Client: How does a small helical binder grip a surface where exposed hydrophobic side chains lie among charges and backbone groups that water already satisfies? My target is a ubiquitin-like domain-containing protein from Eimeriorina.

Target sequence: MATDSSSGLSLPPKNGELREKEDAALQGDDLRLTVTLADREPVQIEVKSSTEVGYVKLLLAERLGVEAWRLRLFYHNDGKEVTLIDPMSLCDFKGIRPPTAELQAQVL

Starting minibinder, 69 residues: SLIVRKLKKFLKDVLKEYGPKFAKEEAKAMKEFVEVNDLPESDTKEINKYLAEAWPIIIKKAKEEAANN

Co-folded model of the target and the binder:
């Protein structure tokens, strides 16, 4: 074995780690949403902190079989209910930060 | 600012596309957003002024829809 096994083993993992860091910097950090609904099991949605609320509603609407405009997403911040608004990014809301966030959904 | 422009456009689009009932709910959400987030004071004032001006229009349209249904 004349190959540099340490370098070869390092290149694939290090390149993967570098690419993941570059993706995070460009798109925001990974954020796992747990969306609680009144009458069904919570839904897990993997997005980026920079993801727009409107897109989250589209993902949720597809899983629920409803139209996205019927969905109201909200969360609690310091005991106060705050409704998410389609054109804002998730990270525009105080207290919504990687790695996880809990949201609630109401079908209108 | 960009936030103010996005929110104004969004509310106008909602009123046009989905009607005054949904625009009413989105106007409430915009007020909540302004109250919770630490926006520049000028942005907060501009959004609140816009909401105060838009609210009577949204309510009038909602009454007109109810009368037609």
């Amino acid at each position: 074995m004349a190959t540099d096994s340490s370098s070869g083993l390092s290149l694939p993992p290090k390149n993967g780690e570098l690419r993941e860091k570059e993706d995070a910097a460009l798109q925001g950090d990974d954020l796992r949403l747990t969306v609680t609904l009144a009458d069904r099991e919570p839904v897990q949605i993997e997005v980026k902190s920079s993801t727009e609320v409107g897109y989250v509603k589209l993902l949720l609407a597809e899983r629920l079989g409803v139209e996205a405009w019927r969905l109201r997403l909200f969360y609690h911040n310091d005991g106060k209910e705050v409704t998410l608004i389609d054109p804002m990014s998730l990270c525009d809301f105080k207290g919504i930060r990687p790695p996880t966030a809990e949201l609630q959904a109401q079908v209108l | 600012s960009l936030i103010v422009r996005k929110l104004k456009k969004f509310l106008k689009d909602v009123l046009k596309e989905y009607g005054p009932k949904f625009a009413k709910e989105e106007a409430k959400a915009m007020k909540e957003f302004v109250e919770v987030n630490d926006l520049p004071e000028s942005d907060t004032k501009e959004i609140n002024k816009y909401l105060a001006e838009a609210w009577p229009i949204i309510i009038k349209k909602a009454k007109e829809e109810a009368a037609n249904n």

Consultant: It has to cover the greasy groups while leaving the polar ones a partner or access to water. Here the target's loops present Ile85, Pro87, Met88 and Phe93, with Asp86, Asp92 and Lys94 nearby. A strand supplies Val82 and Thr83, and a helix supplies Trp69. All the structures and binding changes we discuss are computed predictions, not measurements.

Client: Take K6W+N37V first. In the binder's first helix, Lys6 touches target Pro87 and Met88 and hydrogen-bonds to the Pro87 backbone. Its loop residue Asn37 bonds to the backbone of target Lys94.

Consultant: This candidate is predicted to bind far worse than the start, which remains our baseline, the best design so far. No reliable complex emerges. Losing the backbone hydrogen bonds may be responsible, though the substitutions cannot be judged separately.

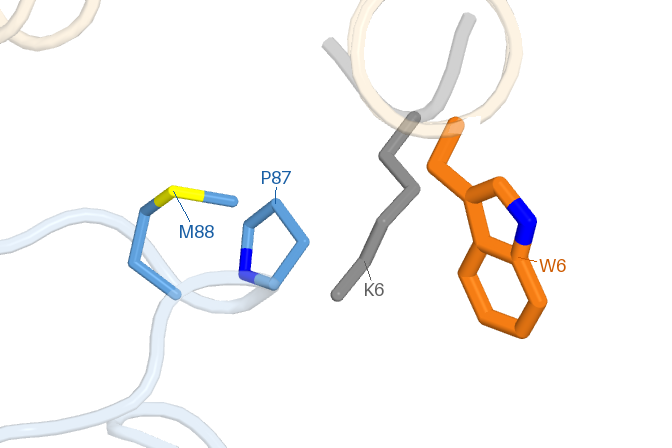
K6W beside target Pro87 and Met88, with the old side chain gray, the new one orange and target residues blue. Each close-up shows one of several predicted models, with close polar atoms joined by dashes; a bond that most other predictions lack is treated as absent in the text.

Client: What about K6W+F10W? Phe10, a turn along from Lys6, rests against target Ile85, Asp86 and Pro87.

Consultant: It underperforms badly in silico, and its placement is uncertain. Two bulky indoles may be more than this target loop can accommodate.

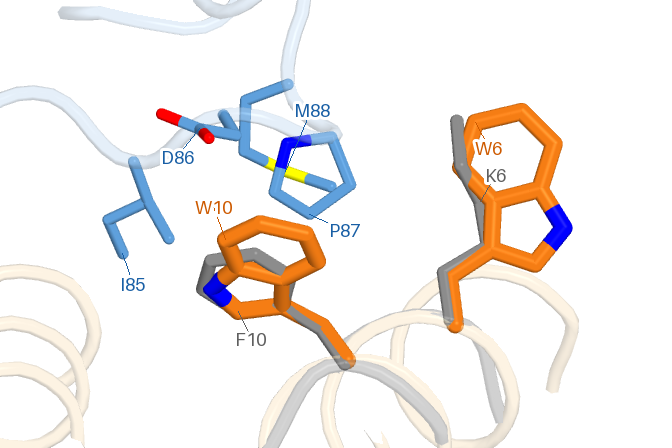
K6W+F10W laid onto the baseline's pose, near target Ile85, Asp86, Pro87 and Met88.

Client: F10V+E26N shrinks that same Phe10 and replaces Glu26, which only grazes target Ile85 from the binder's second helix.

Consultant: By the model, binding is much less likely, with no dependable arrangement. Valine probably cannot cover what the ring covers, and both new residues are poorer helix formers.

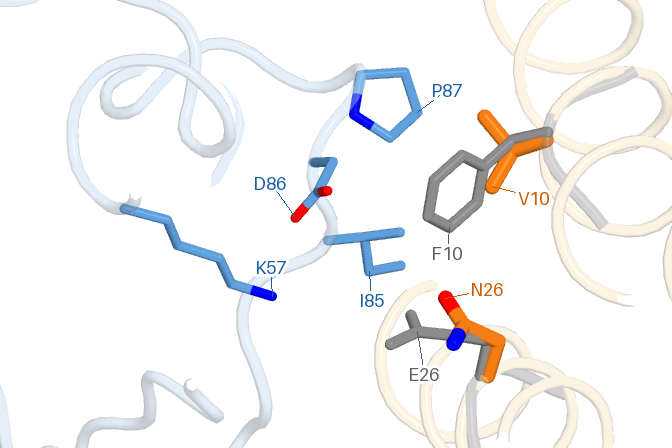
F10V+E26N overlaid on the baseline's pose, with target Lys57, Ile85, Asp86 and Pro87.

Client: And F10L alone, swapping the ring on that loop for leucine?

Consultant: Predicted binding is far worse, and the binder has no convincing position. This isolates Phe10 and suggests that being hydrophobic is insufficient. A flat aromatic face may suit target Pro87 and its neighbors especially well.

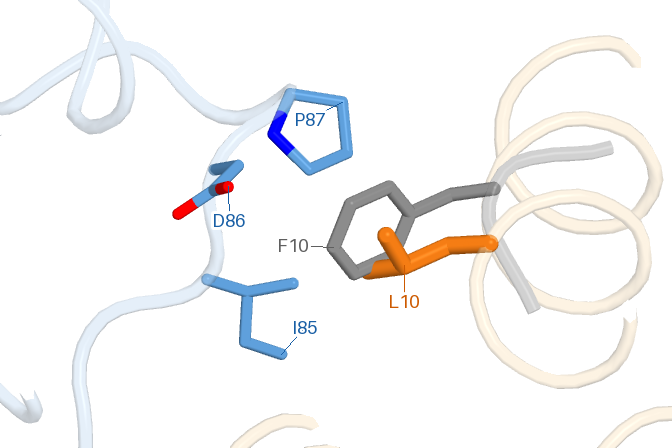
F10L next to target Ile85, Asp86 and Pro87.

Client: K6I+E32L changes the lysine at target Pro87 and Met88, plus Glu32 in the second helix, which hydrogen-bonds to the backbone and side chain of target Thr83.

Consultant: This one is predicted to bind worse. Its contacts cannot be assigned reliably, but neither new side chain can form hydrogen bonds, which is a plausible cost.

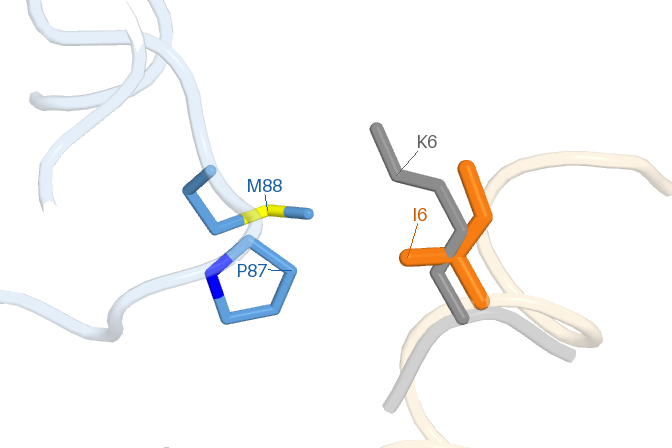
K6I beside target Pro87 and Met88.

Client: The binder's loop residue Asp38 forms a salt bridge with target Lys94. What does D38N do?

Consultant: It underperforms the baseline in silico and yields no trustworthy pose. Asparagine has nearly the same shape without the charge, so the likely loss is attraction to the lysine.

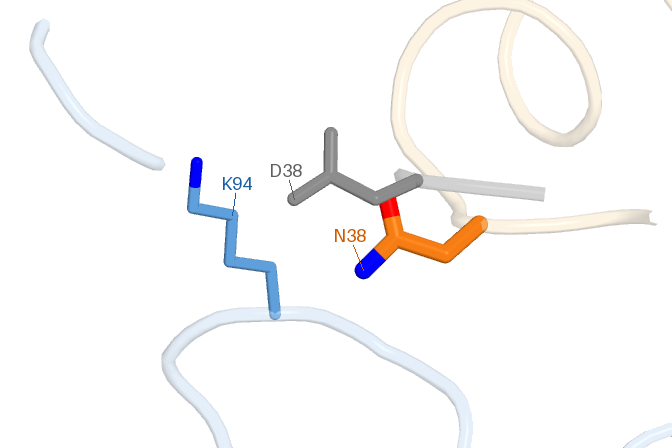
D38N near target Lys94.

Client: Consider L7R+F33L. From the first helix, Leu7 touches target Ile85 and Met88. From the second, Phe33 meets those residues as well as Asp92 and Phe93.

Consultant: The model makes this candidate far less likely to bind and cannot place it securely. Arginine may bring a charge into a greasy patch, while leucine may leave part of that patch uncovered.

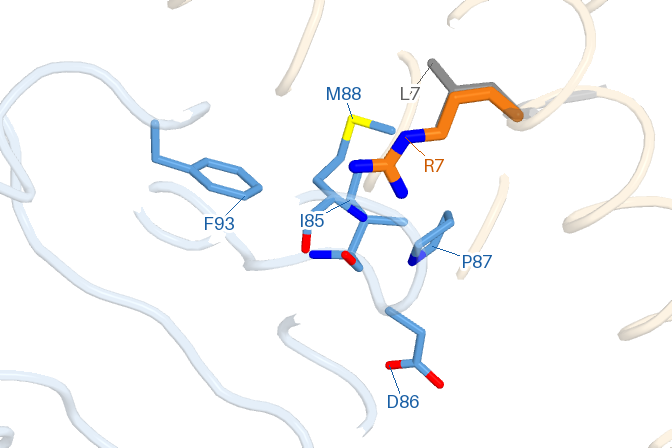
L7R laid onto the baseline's pose, with target Ile85, Asp86, Pro87, Met88 and Phe93.

Client: Back at the salt bridge between binder Asp38 and target Lys94, how does D38E fare?

Consultant: Predicted binding is about the same, so the start stays the baseline. Glu38 keeps the bridge, although binder Lys6 loses touch with target Met88. Taken with D38N, this suggests that charge matters more than length here.

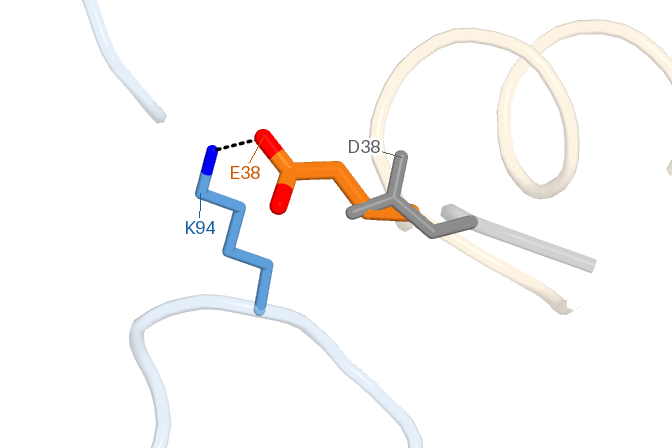
D38E near target Lys94.

Client: E25I+M30I alters the second helix. Glu25 has no lasting target contact, and Met30 just brushes target Ile85.

Consultant: The pair is predicted to bind far better and becomes the baseline. Ile25 reaches Leu108 in a target loop, and Ile30 settles against Ile85. Binder Phe22 also gains Leu108, and binder Val36 meets target Lys94, while the Asp38 salt bridge disappears. Broader hydrophobic coverage probably outweighs that loss, but neither isoleucine can take sole credit.

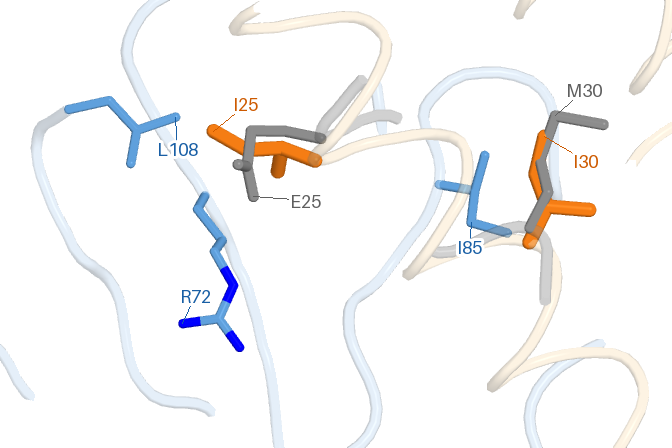
E25I+M30I with target Arg72, Ile85 and Leu108.

Client: On that baseline, what of E32K+V36L? Glu32 bonds to target Thr83, and Val36, at the end of the second helix, lies against target Val82 and Lys94.

Consultant: It underperforms by a wide margin in silico, leaving no credible complex. Lysine cannot accept hydrogen bonds as glutamate does, and the larger leucine may crowd its neighbors. Either could contribute.

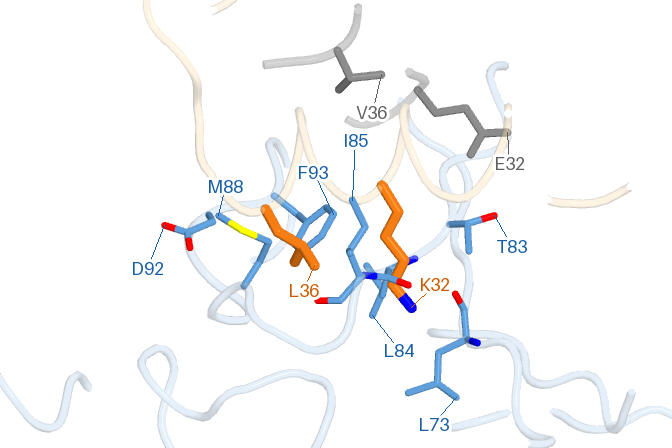
E32K+V36L overlaid on the baseline's pose, with target residues including Thr83, Ile85, Met88 and Phe93.

Client: I25E+Y50W restores glutamate where Ile25 touches target Leu108. It also replaces Tyr50, a third-helix residue with no persistent target contact.

Consultant: Binding becomes less likely, by the model. Neither Glu25 nor Trp50 holds a contact with the target. Giving up Leu108 is the simplest explanation, though tryptophan could also disturb the binder's own fold.

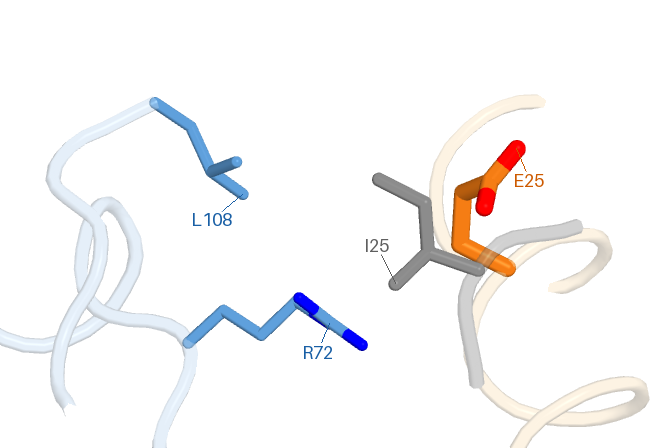
I25E near target Arg72 and Leu108.

Client: How about I3W+A29E? Ile3, early in the first helix, has no regular partner on the target. Ala29, in the second, sits against target Thr83 and Ile85.

Consultant: The prediction is much worse binding, with the geometry unresolved. Alanine probably lets the helix approach closely, whereas glutamate would force bulk and charge into that space. The tryptophan's share is unknown.

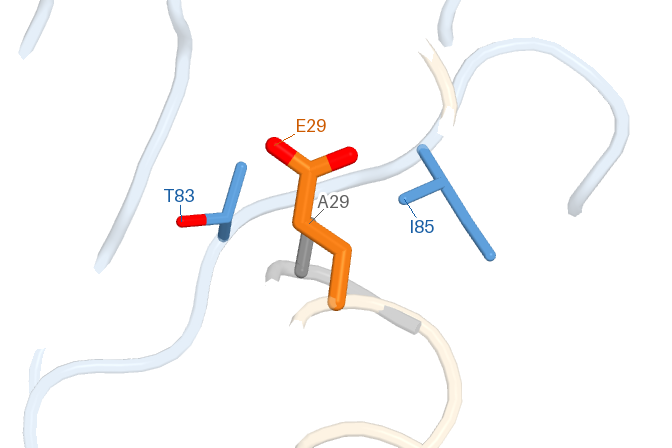
A29E beside target Thr83 and Ile85.

Client: F10H+F33A replaces both binder phenylalanines that touch target Ile85, one also covering Asp86 and Pro87, the other Met88, Asp92 and Phe93.

Consultant: This candidate heavily underperforms in silico. His10 retains Asp86 and Pro87, Ala33 retains only Phe93, and neither reaches Ile85. Binder Leu7 loses Ile85 too, and Phe22 parts from target Trp69 and Leu108. A new salt bridge from binder Lys6 to target Glu52 apparently cannot repay so much lost packing.

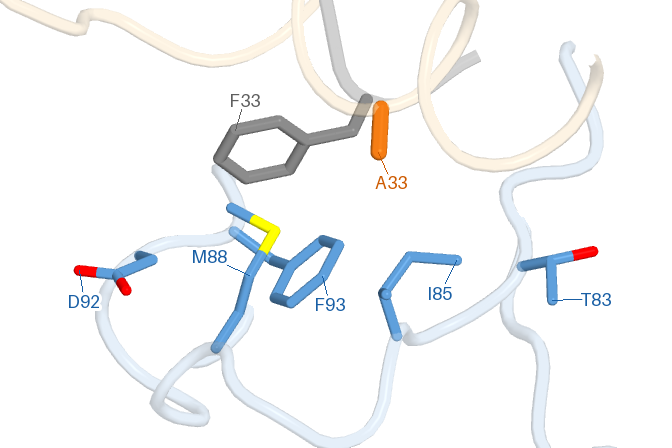
F33A with target Thr83, Ile85, Met88, Asp92 and Phe93.

Client: What if F10M is the only change to the ring covering target Ile85, Asp86 and Pro87?

Consultant: It is predicted to bind worse. Met10 touches Ile85 and Pro87 but misses Asp86. Binder Leu7 loses target Ile85 and Tyr18 loses target Trp69, although Lys6 bonds to the Pro87 backbone and Asp38 regains Lys94. As with leucine, a nonaromatic chain seems an incomplete replacement for the ring.

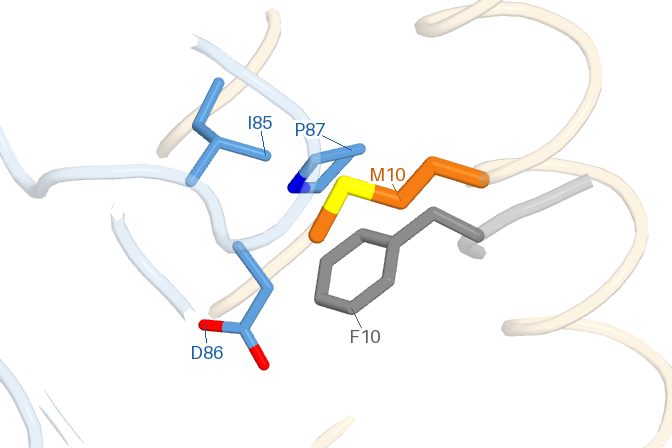
F10M beside target Ile85, Asp86 and Pro87.

Client: I3K+Y18L changes both ends of the first helix, where Ile3 lacks a stable target contact and Tyr18 leans on target Trp69.

Consultant: It greatly outperforms in silico, and both substitutions join the baseline. Lys3 lies along target Met88 and forms a salt bridge with Asp92, while Leu18 keeps the Trp69 contact. Lysine plausibly suits this spot because its hydrocarbon stem can cover methionine while its tip reaches the acid. Leu18 may contribute as well.

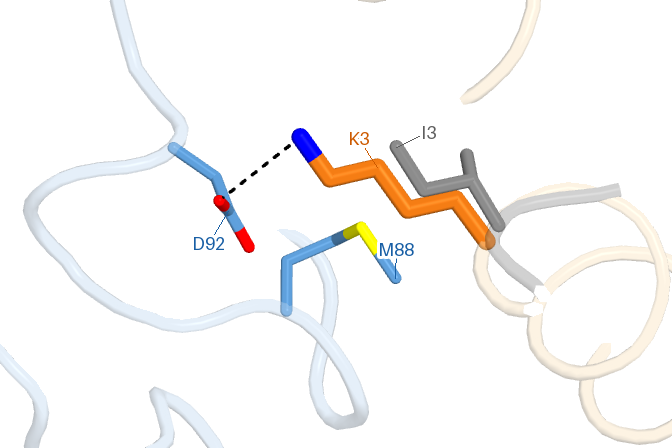
I3K with target Met88 and Asp92.

Client: What happens with I47L? Ile47 is in the binder's third helix and makes no sustained contact with the target.

Consultant: The model finds it more likely to bind, so it is carried forward. Leu47 does not engage the target either, though binder Glu32 now touches target Val82. A shift in the binder's internal packing is possible, but the contacts do not really explain the gain.

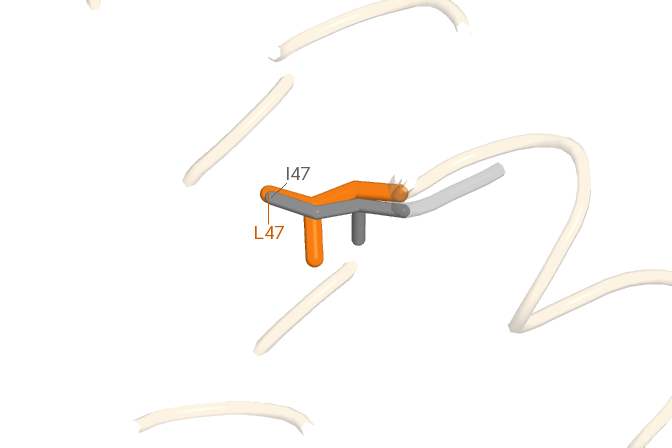
I47L, with no target residue close enough to be drawn.

Client: And K6Y+E32K? In this baseline, Lys6 touches target Met88, while Glu32 rests on target Val82 and bonds to Thr83.

Consultant: That candidate is far less likely to bind, by the model, and has no well-defined pose. Every candidate replacing Glu32 fares worse, which points to its Thr83 bonds, although each carries another substitution too.

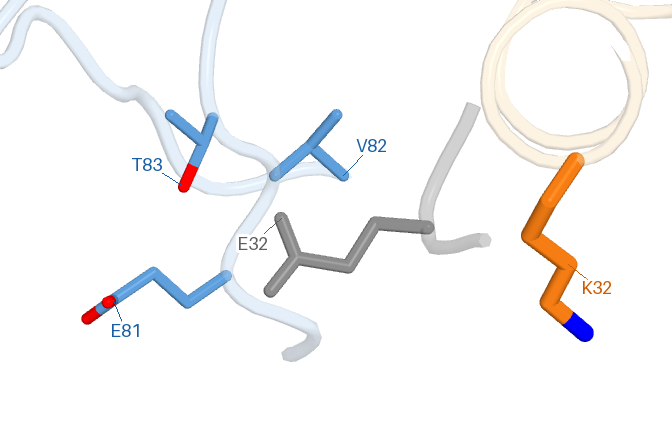
E32K laid onto the baseline's pose, near target Glu81, Val82 and Thr83.

Client: I25V trims the binder's isoleucine on target Leu108. Does that matter?

Consultant: The two designs are roughly level in silico, and the baseline keeps Ile25. Valine still reaches Leu108, so a smaller branched hydrophobic side chain appears sufficient.

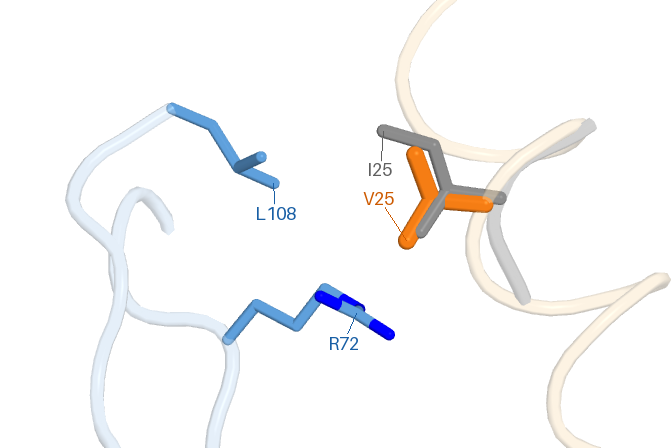
I25V near target Arg72 and Leu108.

Client: What about F22L? Phe22, early in the second helix, touches target Trp69 and Leu108.

Consultant: It is predicted to bind far worse. Leu22 keeps both partners, and only the contact between binder Glu32 and target Val82 disappears, which hardly explains so large a drop. The ring may fill the space more completely or interact favorably with the tryptophan.

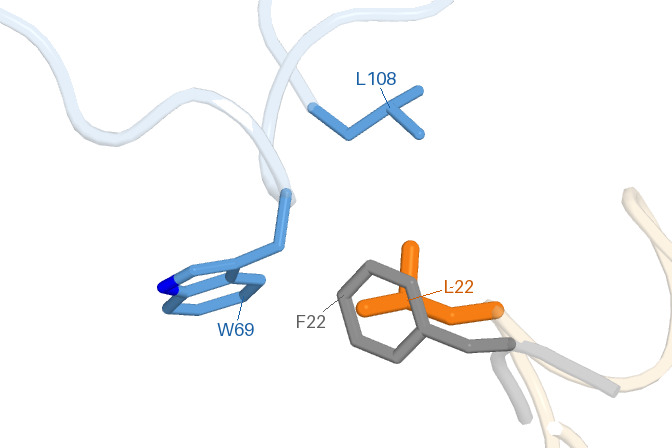
F22L beside target Trp69 and Leu108.

Client: Which design comes out best overall?

Consultant: The one carrying I3K+Y18L+E25I+M30I+I47L. It is predicted to bind far better than the start, and its interface is modelled with confidence.

Its sequence: SLKVRKLKKFLKDVLKELGPKFAKIEAKAIKEFVEVNDLPESDTKELNKYLAEAWPIIIKKAKEEAANN

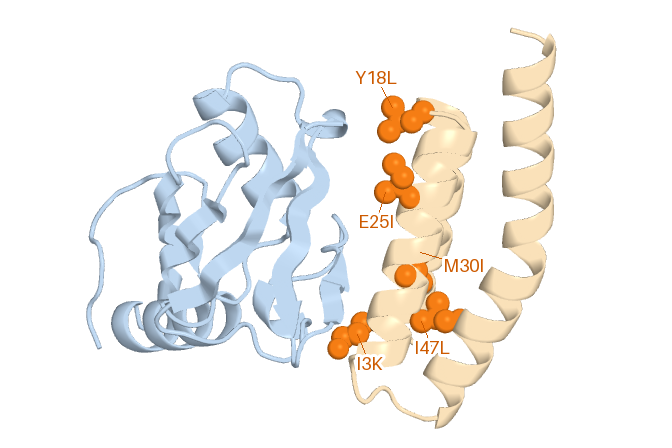
The whole final complex, with the target pale blue, the binder pale orange and side chains that differ from the start as orange spheres.

Client: So what does this target want from a binder?

Consultant: The predictions favor a hydrophobic face over target Ile85, Pro87, Met88 and Phe93, built from binder Leu7, Phe10, Ile30 and Phe33, with a small Ala29 beside target Thr83. They also favor extending that face to target Trp69 and Leu108 through Leu18, Phe22, and isoleucine or valine at position 25. The case for phenylalanine is clearest at positions 10 and 22, where single substitutions test it. Most other preferences rest on paired changes.

Around that face, the model favors matched polar groups: Glu32 for target Thr83, Asn37 for the backbone of target Lys94, and Lys3 for target Asp92. An acid at position 38 is preferred in the starting design, although its salt bridge is absent from the best one. Away from the interface, leucine is favored at position 47 for reasons that remain unclear.

The predictions argue against replacing Phe10 or Phe22 with nonaromatic side chains, even hydrophobic ones. More tentatively, they discourage charges at positions 7 and 29, a smaller residue at 33, bulky hydrophobic groups at 6, and giving up the hydrogen bonds at 32 and 37.